# Recognition of a DUF4304 protein by a helical minibinder

The target is a DUF4304 domain-containing protein from unclassified Candidatus Saccharibacteria, possibly a single domain of it. Its site spans a group of strands and the surrounding loops, mixing polar groups with aromatic and aliphatic side chains.

Target sequence: MQSYEEVAREVDGIVDSMGEHIDGNIKKIVIALRMAGFPTSSSCEGHTNWGLPYPWVEVYALEQEGVAWKKTNNLERKKMQSFIEDFNKSHKANHHLLLQNIGIFGAFRLQNVTWDQNAEADLDKLLDYQKEMDSFAEFIFQKLEANN

Starting binder, 78 residues: MIDEIVEKALEKLREKAKENPALVGLEFHKIIEETVEEVVNLEDYSEEELAEIVRQVKKKLLEEYGPEISRVSPSVIH

Folding the sequences together gives this model.
């Protein structure tokens, strides 16, 4: 397992084709997921003025060569679902965290809200969702520490 | 074949940008996969061959059209 410092450096080095870095308010959960072995493939911290008004992280084992790609995605989804269930049992979370299937090859997205075209953006809810993501990241860090 | 998939995926991304730009980044990988399924017969390829097709399409979309995609979406593709 890579250290927090190694993974944080890797995450800080991720830039998209326009030179944009991973957003500050989603970075902690991206680091936690990568430390736990989840290959993150896309993310956003959420915005009230463009994009979606909730944070999300996509997991997709596209870049892992020589593995049973669909099987790997399915196993990762089951692992993540278990982390969410454990988190909800041990925390007074709002219970927003859910996984959405993406496409046909088993990619999935961690998010707080099922998408709804009619939902109004709400800054207070966005901040709460970001805090829930941070809390989940801390839970994952603690879980990884306990197992080693 | 890769160029055909790229061209069709970009068309879908541009249509999504007109309908609801919030979904462009969210559905980026989904749209690539759907376009692959439309253009190729999945049964003709192994899982690794399909993954490589998706990787090449993604790489080409980002190299050729990354700025256009990023103008409408605040998300970061890793």
């Amino acid at each position: 397992m890579q250290s927090y410092e190694e993974v944080a450096r890797e995450v800080d080095g991720i830039v998209d084709s326009m030179g944009e870095h991973i957003d500050g308010n989603i970075k902690k959960i991206v680091i936690a997921l990568r430390m736990a072995g989840f290959p993150t493939s896309s993310s956003c911290e959420g915005h009230t003025n463009w994009g979606l008004p909730y944070p999300w992280v996509e997991v997709y084992a596209l870049e892992q060569e020589g593995v049973a790609w669909k099987k790997t995605n399915n196993l990762e989804r089951k692992k993540m679902q278990s982390f969410i269930e454990d988190f909800n049992k041990s925390h007074k979370a709002n219970h927003h965290l859910l996984l959405q299937n993406i496409g046909i090859f088993g990619a999935f997205r961690l998010q707080n809200v099922t998408w709804d075209q009619n939902a109004e953006a709400d800054l207070d809810k966005l901040l709460d969702y970001q805090k829930e993501m941070d809390s989940f990241a801390e839970f994952i860090f603690q879980k990884l520490e306990a197992n080693n | 074949m890769i160029d055909e998939i790229v061209e069709k995926a970009l068309e879908k991304l541009r249509e999504k940008a007109k309908e609801n730009p919030a979904l462009v980044g969210l559905e980026f990988h989904k749209i690539i996969e759907e376009t692959v399924e439309e253009v190729v017969n999945l049964e003709d390829y192994s899982e690794e061959e399909l993954a490589e097709i998706v990787r090449q399409v993604k790489k080409k979309l980002l190299e050729e059209y990354g700025p256009e995609i990023s103008r409408v979406s605040p998300s970061v593709i890793h």

The binder engages this site through its second and third helices and its C-terminal tail. All structures and binding changes here are computed predictions, not measurements. Target residues are labelled as such; all others are the binder's.

## 1. K30Q/E33D/H78Q

Under K30Q/E33D/H78Q, predicted binding is better, and this candidate becomes the current lead. At the tail's tip, Q78 gives up histidine's hydrogen bond to target S43 but keeps those to target T40 and S41. In helix 2, the shorter D33 still bonds to target Y60, while Q30 remains peripheral. The contacts do not reveal which substitution helps.

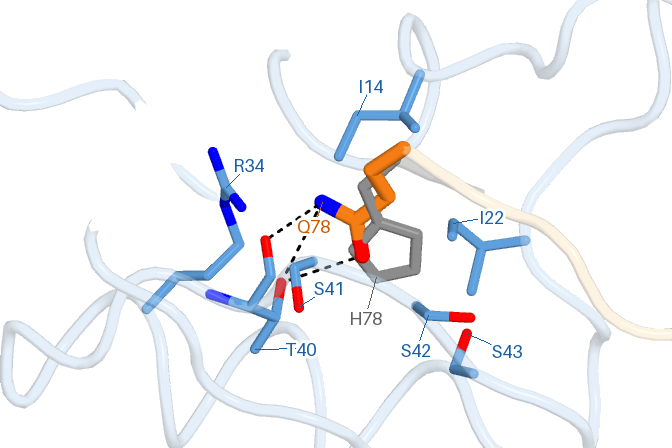
H78Q beside target I14, T40 and S41, with the old side chain gray, the new orange and target residues blue. Throughout, dashed lines are the polar contacts of just the one model drawn; the text counts only contacts that most of the models share.

## 2. L26V/E48R/P67Y/Q78T

Frankly, the L26V/E48R/P67Y/Q78T mutant looks like a large step backward in the prediction. T78 no longer reaches target I22 or T40, and V26 stops packing against target R109. In helix 3, R48 forfeits a hydrogen bond to target G66, while Y67 stays against target M18. Shortening residues 26 and 78 may loosen the fit.

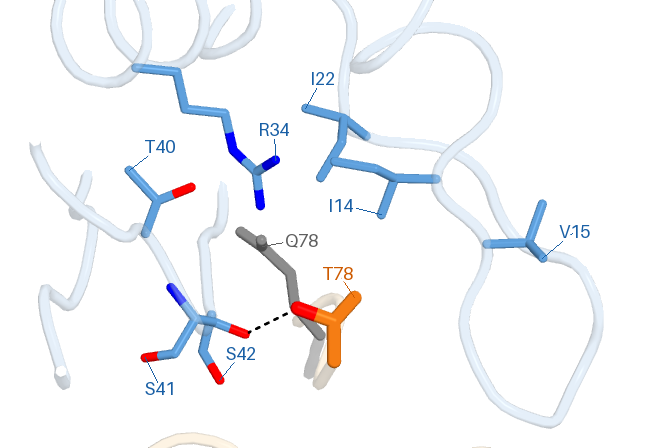
Q78T near target I14, I22, T40 and S41.

## 3. G25L/A51N/L62Y/S70R

G25L/A51N/L62Y/S70R, within the binding helices, is predicted to strongly disfavor binding. R70 gains a salt bridge to target D16, and L25 meets target L52 and W56, but L26 loses that tryptophan. N51 and Y62 keep their neighbors. Bulk replacing glycine may displace helix 2, outweighing the new contacts.

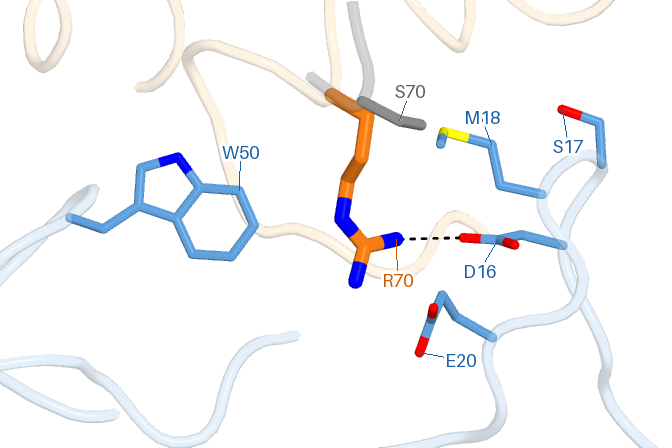
S70R with target D16, M18 and E20.

## 4. H29Y/A51G/V72A/V76T

H29Y/A51G/V72A/V76T is modelled as unfavorable for binding. Y29 lacks histidine's hydrogen bond to target E58, G51 only grazes target W69, and A72 remains marginal. T76 adds a bond to the backbone of target H21, yet nearby P74 parts from target C44 and G51, suggesting a less well seated tail.

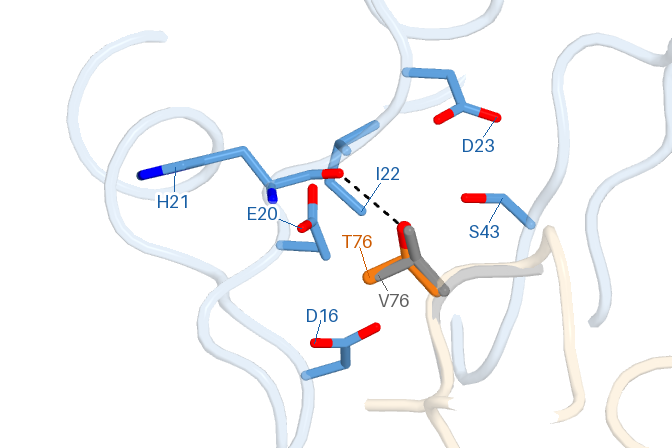
V76T beside target H21, I22 and S43.

## 5. L26F/E47Q/R71K

Predicted affinity after L26F/E47Q/R71K is about unchanged, so the current lead stands. F26 preserves leucine's contacts with target L52, W56 and R109, suggesting room for an aromatic ring. Q47 drops hydrogen bonds to the backbone of target W69 and K70, which therefore seem dispensable. K71, like the arginine, only brushes target W50.

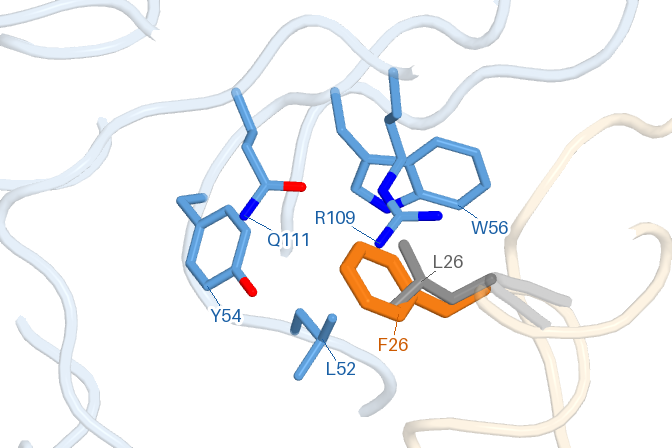
L26F among target L52, W56 and R109.

## 6. H29Y/E47D/A51G/S75A

If H29Y/E47D/A51G/S75A is made, binding is expected to be better, and this candidate becomes the current lead. Y29 trades the bond to target E58 for contact with target L62, and V36 now meets target F105. D47 retains target K70 without hydrogen bonding, G51 recedes from target W69, and A75 rests against target W56, a ring that may prefer methyl to hydroxyl. H29Y/A51G also appears in candidate 4, so the accompanying substitutions presumably explain the opposite outcomes.

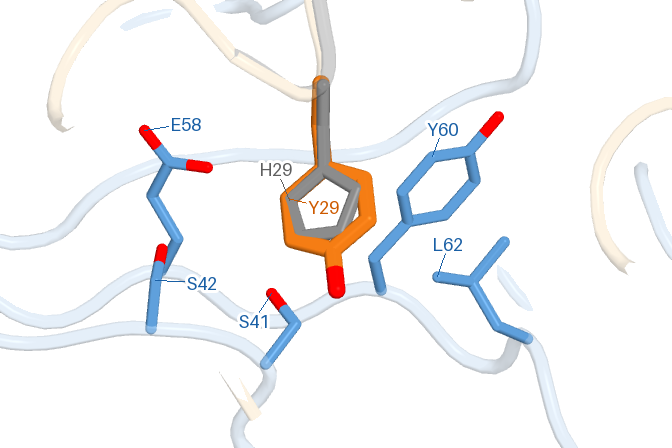
H29Y with target S41, E58, Y60 and L62.

## 7. L42Y/E48Q/R55I

Under L42Y/E48Q/R55I, computed binding is far worse. R55 donates hydrogen bonds to the backbone of target L62 and Q64, which isoleucine's hydrocarbon side chain cannot do. Q48 also leaves target G66. Helix 3 probably loses its hold on this loop, and Y42's new packing against target I104 does not compensate.

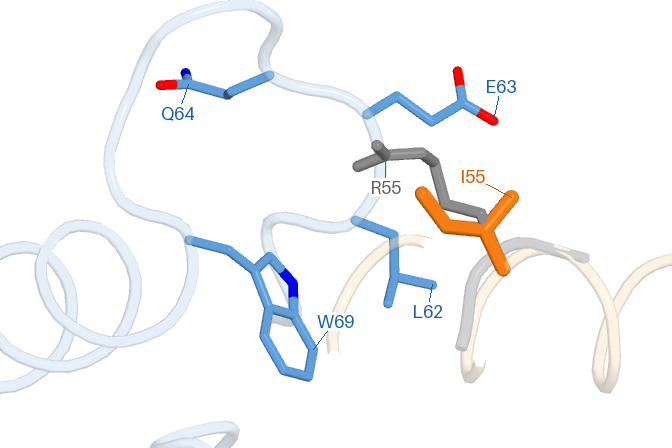
R55I beside target L62, E63 and Q64.

## 8. E19K/Y29H/E48D

The E19K/Y29H/E48D mutant honestly looks like a wash in the model, and is not carried forward. H29 recovers the bond to target E58 but relinquishes target L62. D48 bonds to the backbone of target V67, K19 makes no lasting contact, and K58 loses its salt bridge to target E63. Gains and losses may cancel; either ring seems acceptable at position 29.

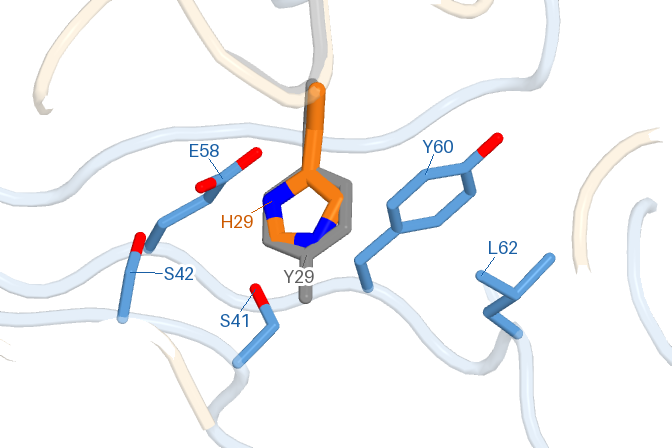
Y29H near target S41, E58 and Y60.

## 9. A22Q/L26D/E48Q/P67M

Within the binding region, A22Q/L26D/E48Q/P67M strongly disfavors predicted binding. The binder cannot be placed reliably, so its new contacts are unknown. L26D is a plausible cause, since it puts a carboxylate, costly to strip of water, where leucine covers target L52 and W56.

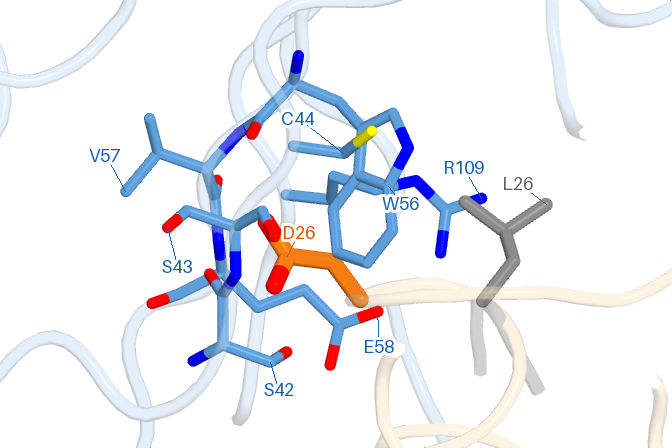
L26D, overlaid on the current lead's pose, near target W56, E58 and R109.

## 10. L23K/L26I/K58Y/S73F

L23K/L26I/K58Y/S73F is computed to be highly unfavorable for binding. K23 largely abandons leucine's contacts with target L52 and W115, and I26 loses target W56. Y58 exchanges the salt bridge to target E63 for packing against target Y60 and L62, while F73 stays peripheral. Both the thinner hydrophobic cover and the missing charge pair could contribute.

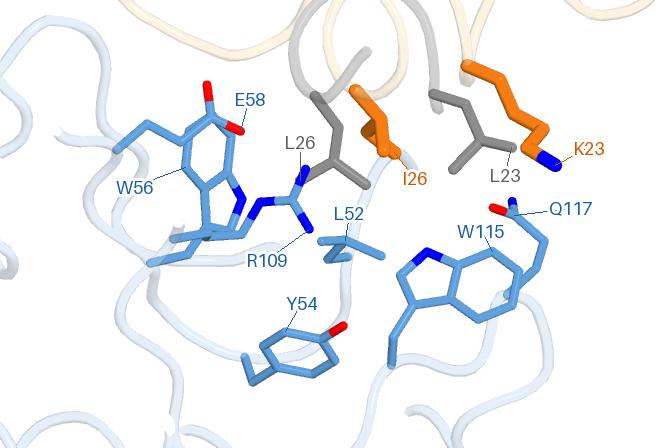
L26I and L23K with target L52, W56, R109 and W115.

## 11. E27N/V72A/V76T

Expected affinity after E27N/V72A/V76T is reduced. Positions 27 and 72 have little or no target contact before or after, while T76 again bonds to the backbone of target H21. The echo of candidate 4 implicates V72A/V76T. A hydroxyl beside target I22 may be unwelcome, but the two substitutions are never separated.

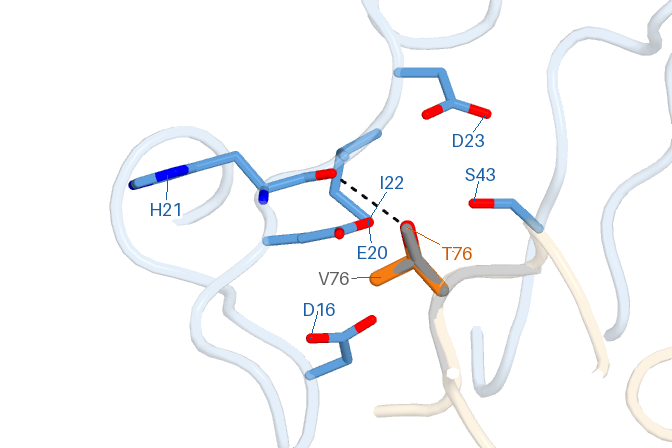
V76T amid target E20, H21, I22 and S43.

## 12. D47G/L50P/V76I

If D47G/L50P/V76I is made, modelled binding is much poorer. G47 loses target K70, although P50 still meets target F105 and I76 extends to target D16 and E20. Glycine and proline both tend to destabilize helices, so damage to helix 3 is a reasonable inference, consistent with the loss of K58's salt bridge.

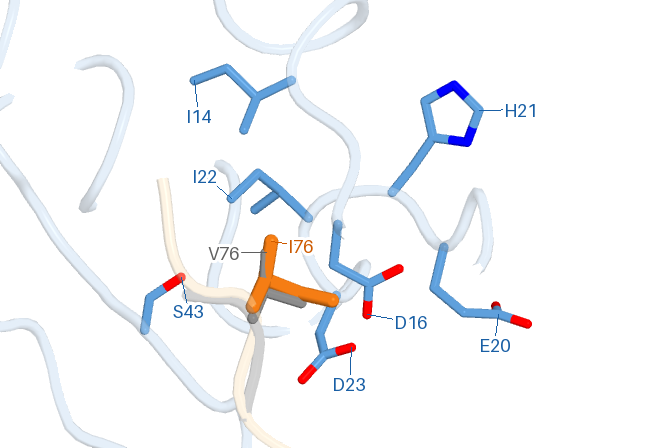
V76I with target D16, E20, H21 and I22.

## 13. E37R/L50A/I77R

Under E37R/L50A/I77R, binding is predicted to be much worse. A50 cannot reach target F105 as leucine does, and V36 loses that ring too. R37 still lies against target I104, and residue 77 remains at the margin. Uncovering target F105 may be the main cost, though the arginines cannot be excluded.

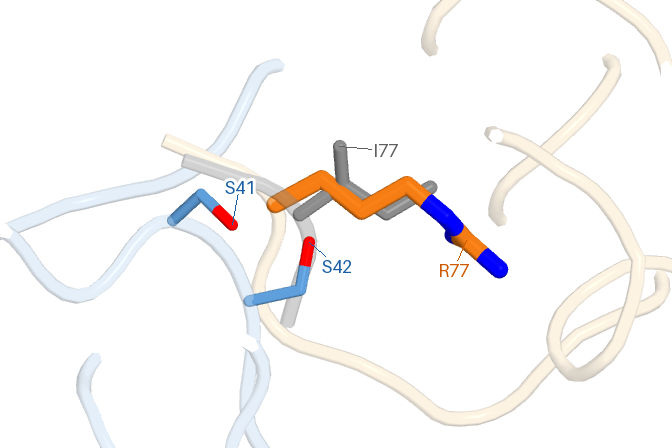
I77R near target S41 and S42.

## 14. N20A/D47T/P74S

Frankly, the modelled N20A/D47T/P74S mutant looks like a major step backward. P74 nestles among target C44, H47, W50 and G51, whereas serine retains only the tryptophan. A20 loses a faint contact, and T47 swaps target K70 for a backbone bond to target W69. Proline's shape and rigidity probably matter here.

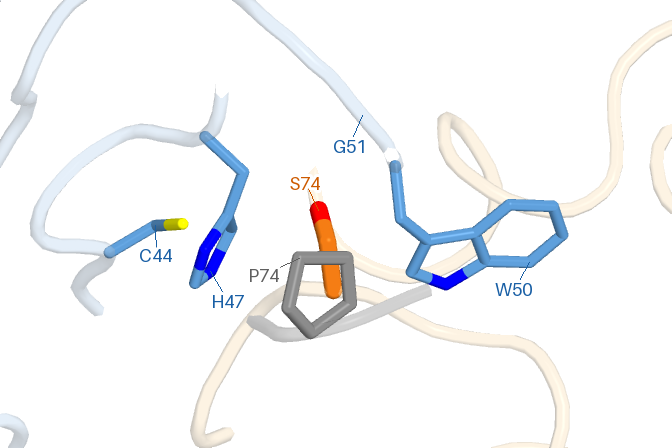
P74S among target C44, H47, W50 and G51.

## 15. L23Y/D33N/P74N/V76L

L23Y/D33N/P74N/V76L, all within the binding region, is expected to disfavor binding. N74 hydrogen-bonds to target H47 and W50 but, like serine, misses target C44 and G51. Y23 moves from target W115 to target Q117, N33 shifts a bond from target I104 to target I102, and L76 keeps valine's partners. Losing proline is again a possible cause.

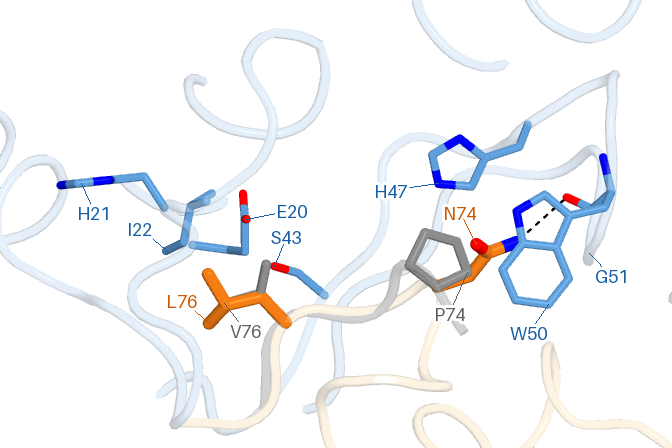
V76L and P74N beside target H21, I22, H47 and W50.

## 16. N20M/R55W/L62N/V72I

N20M/R55W/L62N/V72I is predicted to be very unfavorable for binding, and no dependable bound arrangement emerges to explain why. Of the replaced residues, only R55 engages the target closely, and tryptophan is unlikely to reproduce its hydrogen bonds. L62N might also weaken the binder's fold.

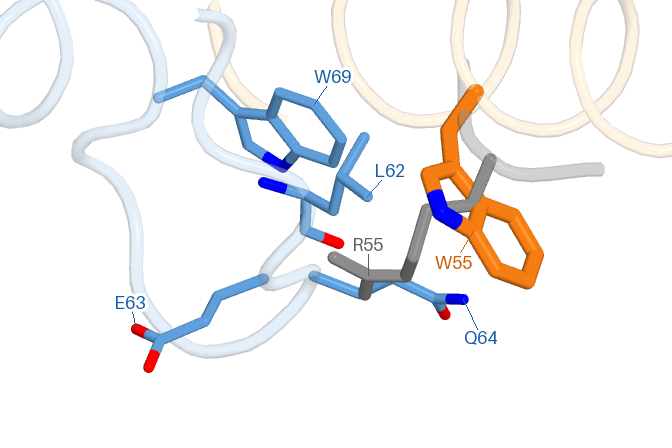
R55W with target L62, E63, Q64 and W69.

## What the target asks of a binder

The best design is candidate 6, combining K30Q/E33D/H78Q with H29Y/E47D/A51G/S75A. Its predicted binding is far better than the starting binder's, and its interface is modelled with confidence.

Final sequence: MIDEIVEKALEKLREKAKENPALVGLEFYQIIDETVEEVVNLEDYSDEELGEIVRQVKKKLLEEYGPEISRVSPAVIQ

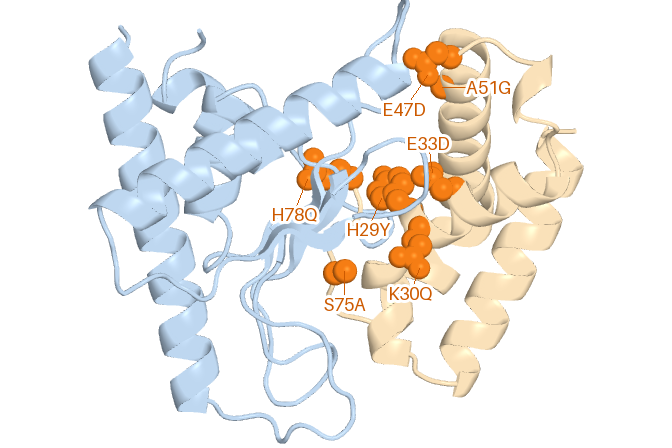
The final complex, with the target pale blue, the binder pale orange and side chains that differ from the start as orange spheres.

Because substitutions always come in groups, individual preferences remain inferences. Along helix 2, the predictions favor leucine at 23 and leucine or phenylalanine at 26, covering target L52, W56 and W115. They accept tyrosine or histidine at 29, with D33 bonding to target Y60. In helix 3, they favor L50 against target F105 and R55 bonding to the backbone of target L62 and Q64.

In the tail, they favor P74 beside target H47 and W50, a small residue at 75, valine at 76 and glutamine at 78, with the backbone pairing to target S41 and S43. They discourage charge at 23 or 26, bulk at 25, proline at 50, and polar replacements at 74 or 76. An added hydrogen bond or salt bridge is no assurance of better predicted binding when existing packing is lost.